The target was the molybdopterin synthase catalytic subunit from Neorhodopirellula.

Target sequence: MDERPIETLVEVRVTNGPIHSPYPFPPASIDNAGAVIMFRGIVRPNEKSIDVEDLNAAREKPIEGLKYQVYQPMTTRELTRLAAAQAQRHGILAVDVDHSEGFVAAGECSFVLQVAGEHRDEAIRFIDEFIVEMKRQVPIWKVPRWQISRT

Starting minibinder sequence: SKKEEAIEELESELKIYMRQADELLKENKDDPDMKENIRRNKRLVKRYEKEYKEEIEKIEKEE

A model of the two together, with the target as the first chain:
């Protein structure tokens, strides 16, 4: 019985501006993969705005895009640490993380997470848990660029 | 030494993070739509400062 230790490939990048495509995994890193999933985070055309006069009314207002501010080298280090820890936790074969810094227009991609798992279940769980933990732990600050009223 | 180099690297990284976080706070402190982001940033700064100091102490005590 061939028993390999899981040596997860972890790749992390911070890209200025929108992200267009992930890099393909080297074939050797995923030769036992039964699933490869790509998650793309797209900037929505609206963002929550807090109404200081009515705290019950967090309403959405249109944006031109989001400006992502990061803290290098800390952002890359923390993305890498989280990806490695979560990949080990879920038994992931390969993960590639790409997050934008700078301005990303509404409709453009600001985040790509590519995951290879032996089976789909762990890849899906990885994606869900990684995104929750990234928003909690990684120092990335998003600033809306609100649209000017045109009425 | 390798111990001293590891500590200096951690201290340098924390200093850079603290400076960048302070600059972001100054840029946004008066924007009401940034209140939650400012609160989150302050919490993360405290957590990272604590974690880096704990790691430095651990390295200093290794012998």
């Amino acid at each position: 019985m061939d028993e390999r230790p899981i040596e997860t490939l972890v790749e992390v990048r911070v890209t200025n501006g929108p992200i267009h495509s992930p890099y393909p995994f080297p074939p050797a890193s995923i030769d036992n993969a039964g699933a490869v999933i790509m998650f793309r985070g797209i900037v929505r055309p609206n963002e929550k705005s807090i109404d200081v006069e009515d705290l019950n009314a967090a309403r959405e207002k249109p944006i031109e895009g989001l400006k992502y501010q990061v803290y290098q080298p800390m952002t890359t280090r923390e993305l890498t640490r989280l990806a490695a820890a979560q990949a080990q936790r879920h038994g992931i074969l390969a993960v590639d993380v790409d997050h934008s810094e700078g301005f990303v227009a509404a409709g453009e991609c600001s985040f790509v997470l590519q995951v290879a798992g032996e089976h789909r279940d762990e890849a899906i769980r990885f994606i869900d848990e990684f995104i929750v933990e990234m928003k909690r732990q990684v120092p990335i600050w998003k600033v809306p660029r609100w649209q000017i009223s045109r009425t | 030494s390798k111990k001293e180099e590891a500590i200096e690297e951690l201290e340098s990284e924390l200093k850079i993070y603290m400076r960048q976080a302070d600059e972001l706070l100054k840029e946004n402190k008066d924007d009401p739509d940034m209140k939650e982001n400012i609160r989150r940033n302050k919490r993360l700064v405290k957590r990272y400062e604590k974690e880096y100091k704990e790691e430095i102490e651990k390295i200093e005590k290794e012998e």

All structures and binding outcomes described here were computed predictions, and none was measured in an experiment.

## Design 1: Asn37→Glu

The first change, Asn37→Glu, fell in the second helix of the starting binder, which had no reliable position on the target and so no contacts to assign. The variant was predicted to bind better and became the incumbent. Glu37 rested against target Trp141. Its longer side chain may have reached the broad indole ring more readily, although that contact did not reveal whether the new charge mattered.

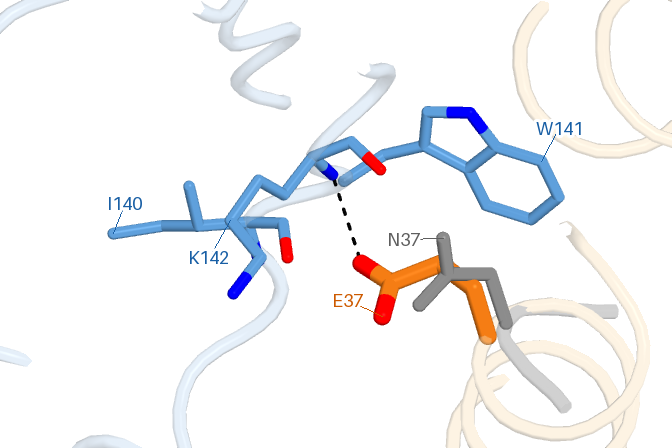
Asn37→Glu with target Ile140, Trp141 and Lys142, showing the old side chain in gray, the new one in orange and target residues in blue. Only one of the repeated predictions is pictured each time, with dashes for its possible hydrogen bonds; only those that persist from model to model count as bonds in the text.

## Design 2: Glu37→Lys and Tyr52→His

Both changes lay in the second helix, where Glu37 had touched target Trp141, and Tyr52 had leaned on target Met74 and hydrogen-bonded to target Arg77. This design was predicted to bind far worse and was discarded. It could no longer be placed reliably. The charge reversal, the shorter reach of histidine, or both could have been responsible.

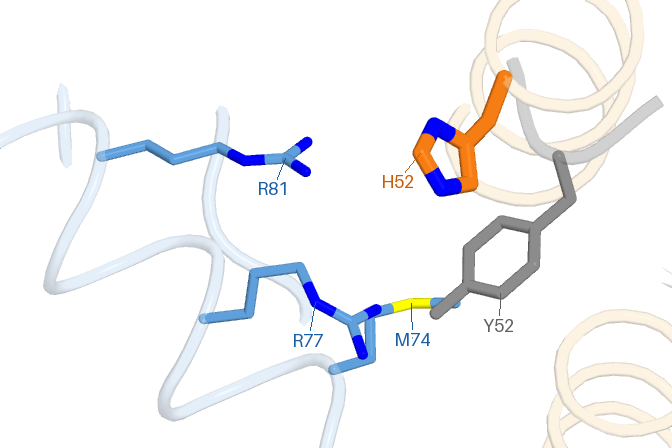
Tyr52→His, laid onto the incumbent's pose, with target Met74, Arg77 and Arg81.

## Design 3: Arg43→Trp

Tryptophan replaced Arg43, a second-helix residue that had hydrogen-bonded to the backbone of target Arg136. The change was predicted to be harmless but offered no gain, so the incumbent stayed. Trp43 only grazed Arg136, suggesting that the hydrogen bond had contributed little.

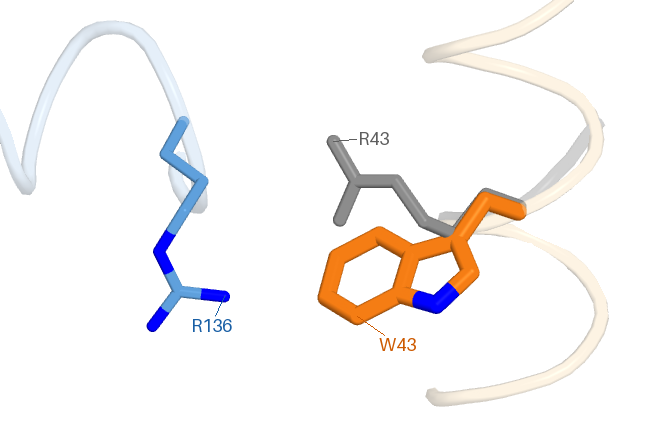
Arg43→Trp beside target Arg136.

## Design 4: Asp33→Met and Asn41→Tyr

Asp33, in the binder's loop, had touched target Ser49 and Trp146 and hydrogen-bonded to Ser49 and the backbone of target Ile50. Asn41, in the second helix, had hydrogen-bonded to target Tyr71 and touched target Trp141. Replacing both was predicted to be very harmful, and the incumbent stood. No dependable binding arrangement remained. Methionine could not reproduce aspartate's hydrogen bonds, and tyrosine may have crowded the target's rings, but the effects were not separated.

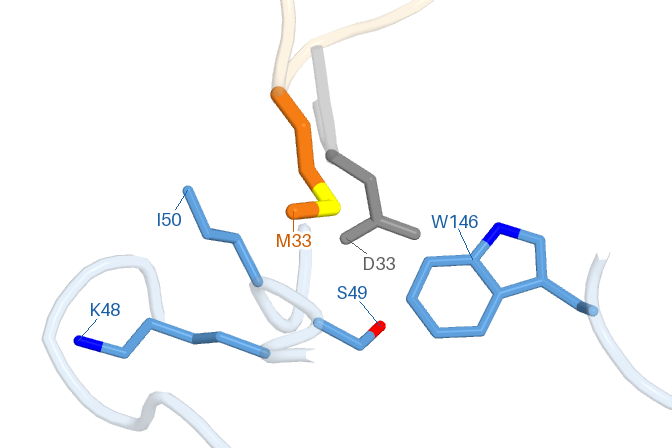
Asp33→Met with target Lys48, Ser49, Ile50 and Trp146.

## Design 5: Ala21→Val and Leu24→Gln

These changes fell in the first helix, where Ala21 had touched target Tyr71 and Leu24 had spanned target Gln69, Tyr71 and Trp141. Together they were predicted to be helpful, and both were carried forward. Val21 still met Tyr71, while Gln24 kept only Trp141. Binder Leu25 now reached Trp141, and binder Asn41 lost its hydrogen bond to Tyr71. Fuller nonpolar contact with the target's rings was a plausible reason, though neither change could be credited alone.

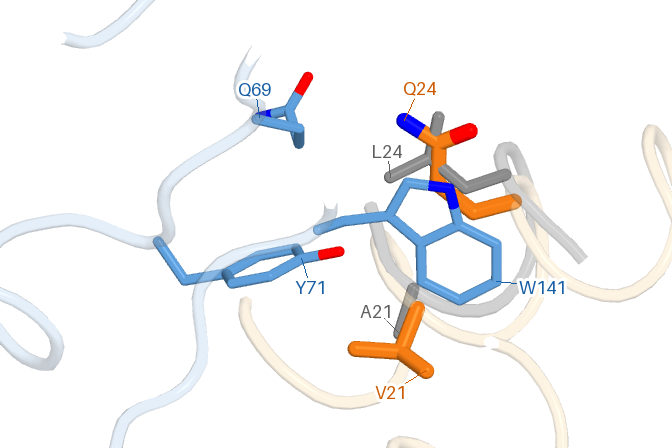
Ala21→Val and Leu24→Gln with target Gln69, Tyr71 and Trp141.

## Design 6: Glu37→Ala and Ile38→Gln

Before these second-helix changes, Glu37 had lain against target Trp141 and Lys142 and hydrogen-bonded to the Lys142 backbone, while Ile38 had also touched Trp141. The variant was predicted to bind much worse and was dropped. Its placement on the target became uncertain. Alanine removed a hydrogen-bonding side chain, and glutamine put a polar amide where hydrocarbon had met the indole. Either might have undone this patch.

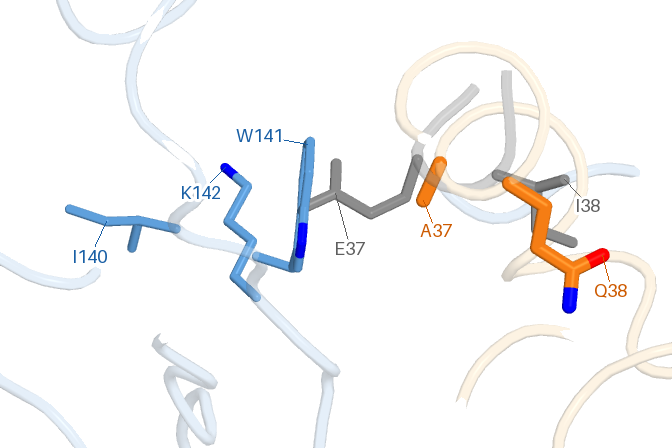
Glu37→Ala and Ile38→Gln with target Ile140, Trp141 and Lys142.

## Design 7: Asn41→His and Arg43→Glu

In the incumbent's second helix, Asn41 had touched target Trp141 and Arg43 had hydrogen-bonded to the backbone of target Arg136. With both replaced, the binder was predicted to bind about as well, and the incumbent remained. His41 met target Pro139, Ile140 and Trp141 and hydrogen-bonded to the Ile140 backbone, whereas Glu43 found no lasting partner. A gain might have cancelled a loss, or both changes might have been neutral.

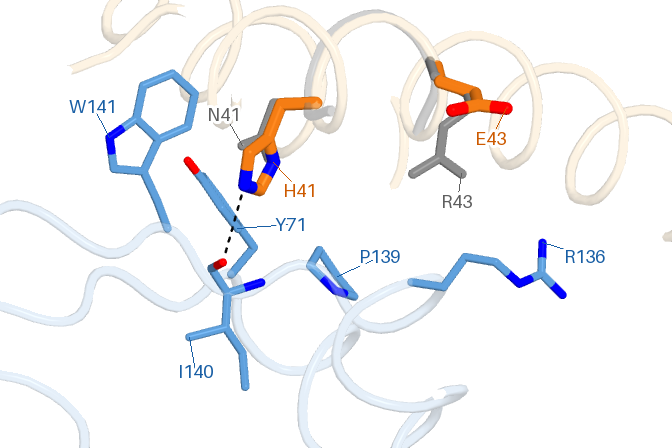
Asn41→His and Arg43→Glu with target Tyr71, Arg136, Pro139, Ile140 and Trp141.

## Design 8: Asn41→His

Here the only change was to binder Asn41, the neighbour of target Trp141. It was predicted to make no appreciable difference and was not kept. His41 made the same contacts as in the previous design, while binder Pro32 lost touch with target Ile50. This suggested that both changes in design 7 had been roughly neutral, and that extra contacts need not improve predicted binding.

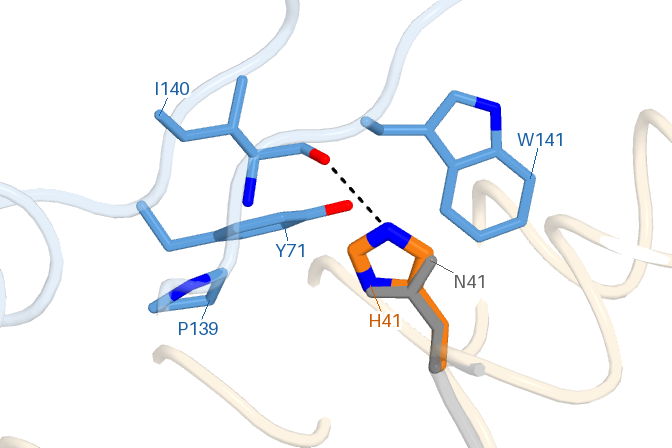
Asn41→His with target Tyr71, Pro139, Ile140 and Trp141.

## Design 9: Met34→Gln

Glutamine replaced Met34, a binder loop residue that had rested on target Trp141 and Val143. The design was predicted to bind better and took over as the incumbent. Gln34 hydrogen-bonded to Trp141 and to the backbone of target Lys142. An amide can both donate and accept hydrogen bonds, which probably suited the polar groups on this target strand better than methionine had.

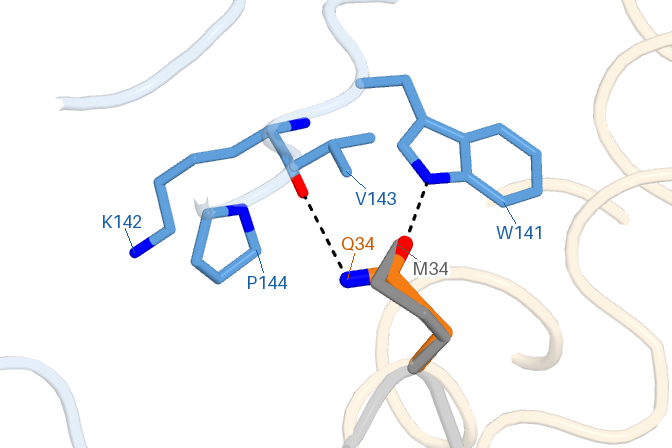
Met34→Gln with target Trp141, Lys142, Val143 and Pro144.

## Design 10: Gln20→Glu

Gln20, which had lain against target Tyr71 from the first helix, became glutamate. The change was predicted to be neutral, leaving the incumbent in place. Glu20 kept the same contact, so shape seemed to matter more here than charge.

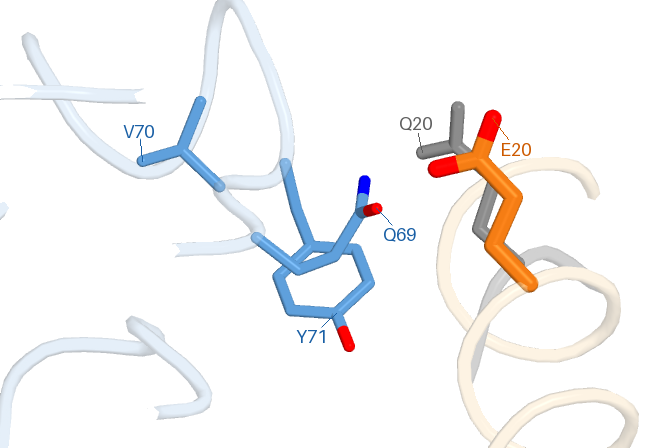
Gln20→Glu with target Gln69, Val70 and Tyr71.

## Design 11: Glu13→Asp, Ile38→Val, Asn41→His and Tyr48→Leu

In the first helix, Glu13 had touched target Pro73 and formed a salt bridge with target Arg77. In the second, Ile38 and Asn41 had met target Trp141, while Tyr48 had covered target Met74, Glu78 and Pro139 and hydrogen-bonded to Glu78 and the backbone of target Gln137. The combination was predicted to be helpful and became the incumbent.

Asp13 kept Pro73 but lost the salt bridge, Val38 stayed on Trp141, and His41 again added Pro139 and Ile140, including the backbone hydrogen bond. Leu48 touched only Glu78 and Pro139. Elsewhere, binder Tyr52 settled against Arg77 and hydrogen-bonded to Glu78, binder Glu55 formed a salt bridge with Arg77, and binder Arg40 lost its hydrogen bond to the backbone of target Val138. Smaller side chains may have let the second helix sit closer to the target helix, but no single change could take the credit.

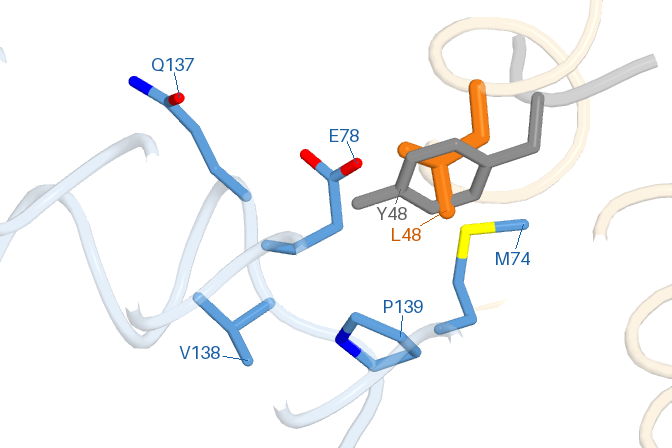
Tyr48→Leu with target Met74, Glu78, Gln137, Val138 and Pro139.

## Design 12: Asp33→Asn and Arg40→Lys

Asp33, in the loop, had engaged target Ser49, Ile50 and Trp146, and Arg40, in the second helix, had hydrogen-bonded to the backbone of target Lys135 and Ile140. The pair of changes was predicted to be harmless, without displacing the incumbent. Asn33 lost Ser49 but retained Trp146 and the Ile50 hydrogen bond, and Lys40 preserved arginine's bonds. Binder Gln24 gained contacts with target Gln69 and Tyr71, and binder Arg47 hydrogen-bonded to the backbone of target Gln137. Keeping the bonds to the target backbone probably explained the tolerance.

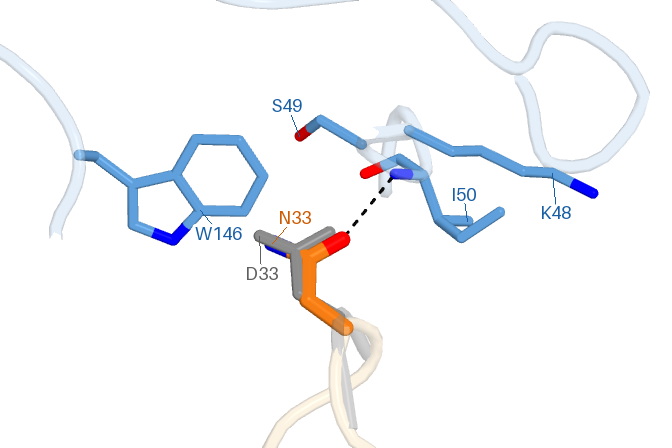
Asp33→Asn with target Lys48, Ser49, Ile50 and Trp146.

## Design 13: Glu49→Lys

This change reversed the charge of Glu49, a second-helix residue with no persistent target contact. The variant was predicted to bind about equally well and was not adopted. Lys49 also stayed clear of the target, which likely explained the result, although binder Tyr52 no longer leaned on target Arg77.

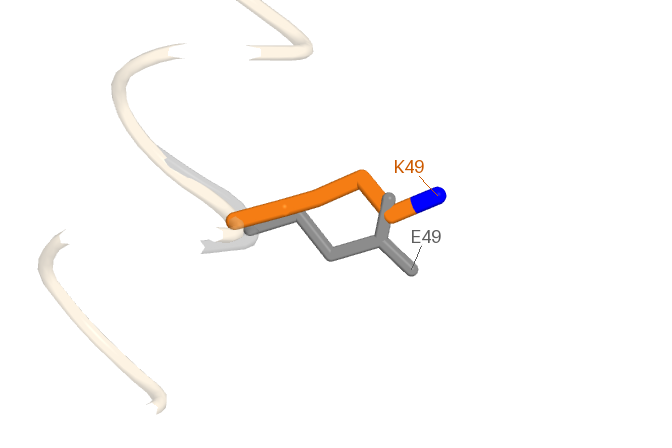
Glu49→Lys, with no target residue near enough to be drawn.

## Design 14: Arg40→Lys and Leu44→Val

On successive turns of the second helix, Arg40 had held the backbone of target Lys135 and Ile140, and Leu44 had touched target Gln137 and Pro139. The changes were predicted to be neither helpful nor harmful, so the incumbent stayed. Both new residues kept those partners, and Lys40 also rested on Lys135 and hydrogen-bonded to the backbone of target Val138. New contacts from binder Gln24 and Arg43 may have offset the lost links from binder Tyr52 to target Glu78 and from binder Glu55 to target Arg77.

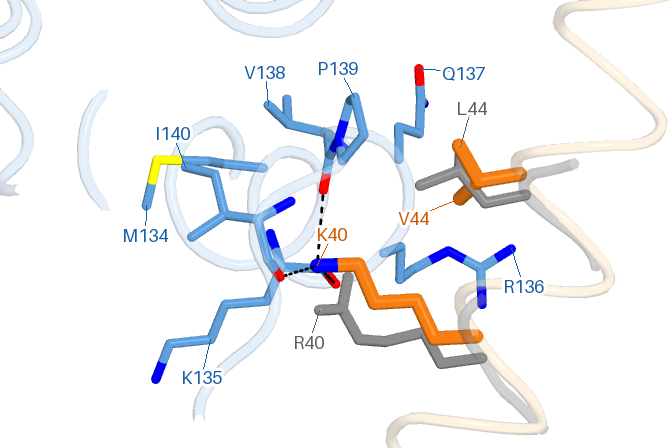
Arg40→Lys and Leu44→Val along target residues Met134 to Ile140.

## Design 15: Arg40→Lys

Binder Arg40, with its hydrogen bonds to target Lys135 and Ile140, was now changed alone. Predicted binding was essentially unchanged, and the incumbent was retained. Lys40 bonded to the backbone of target Lys135, Val138 and Ile140, while binder Gln24, Arg43 and Arg47 gained contacts. Either long, positively charged donor apparently suited these backbone carbonyls.

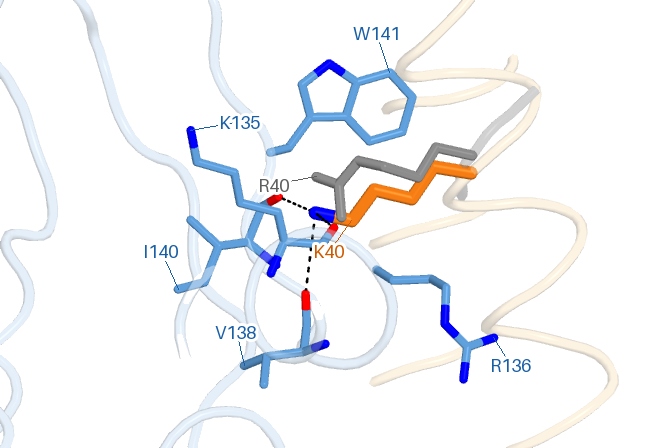
Arg40→Lys with target Lys135, Arg136, Val138, Ile140 and Trp141.

## Design 16: Asp13→Tyr, Val21→Trp, Arg40→Leu and Glu51→Trp

In the first helix, Asp13 had touched target Pro73 and Val21 had touched target Tyr71. In the second, Arg40 had hydrogen-bonded to the target backbone, and Glu51 had sat near the similarly charged target Glu78. These changes were predicted to be severely harmful and were rejected. No trustworthy placement emerged. The large rings may have crowded the interface, and leucine could not supply arginine's hydrogen bonds, but the individual effects remained unknown.

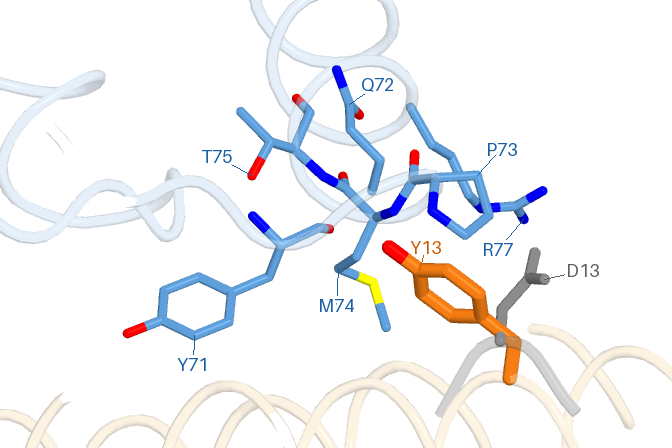
Asp13→Tyr, laid onto the incumbent's pose, with target Tyr71 to Thr75 and Arg77.

## What the predictions favored

Design 11 was the best overall and was predicted to bind far better than the start, with a confidently modelled interface. It carried Glu13→Asp, Ala21→Val, Leu24→Gln, Met34→Gln, Asn37→Glu, Ile38→Val, Asn41→His and Tyr48→Leu.

Final sequence: SKKEEAIEELESDLKIYMRQVDEQLKENKDDPDQKEEVRRHKRLVKRLEKEYKEEIEKIEKEE

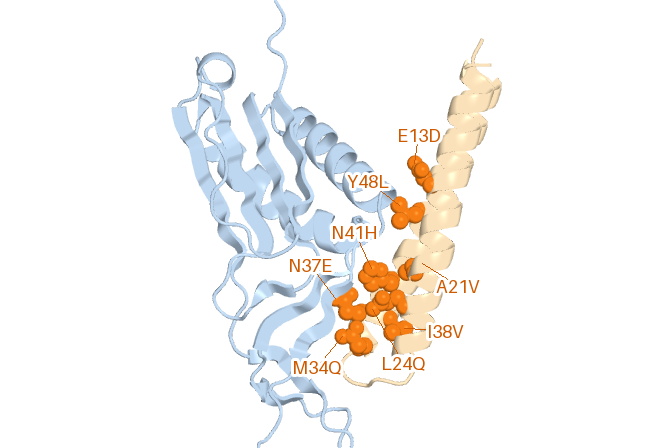
The whole final complex, with the target in pale blue, the binder in pale orange and side chains that differ from the start as orange spheres.

The predictions favored a binder that surrounded target Trp141 and hydrogen-bonded to the nearby backbone. The clearest preferences, each tested alone, were for glutamate at binder position 37 and glutamine at 34. Arginine or lysine served at 40, aspartate or asparagine at 33, and asparagine or histidine at 41. Modest aliphatic side chains suited binder positions 21, 38, 44 and 48, against target Tyr71, Trp141 and Pro139. Binder Tyr52 and Glu55 complemented the target helix around Arg77, while binder positions 20, 43 and 49 tolerated changes of charge.

The predictions disfavored combinations that replaced the hydrogen-bonding side chains at binder positions 33, 37 or 40 with nonpolar ones, or reversed the charge at 37. Some of these also added large rings at 13, 21, 41 or 51. Every large predicted loss involved more than one change, so these cautions applied most firmly to the combinations.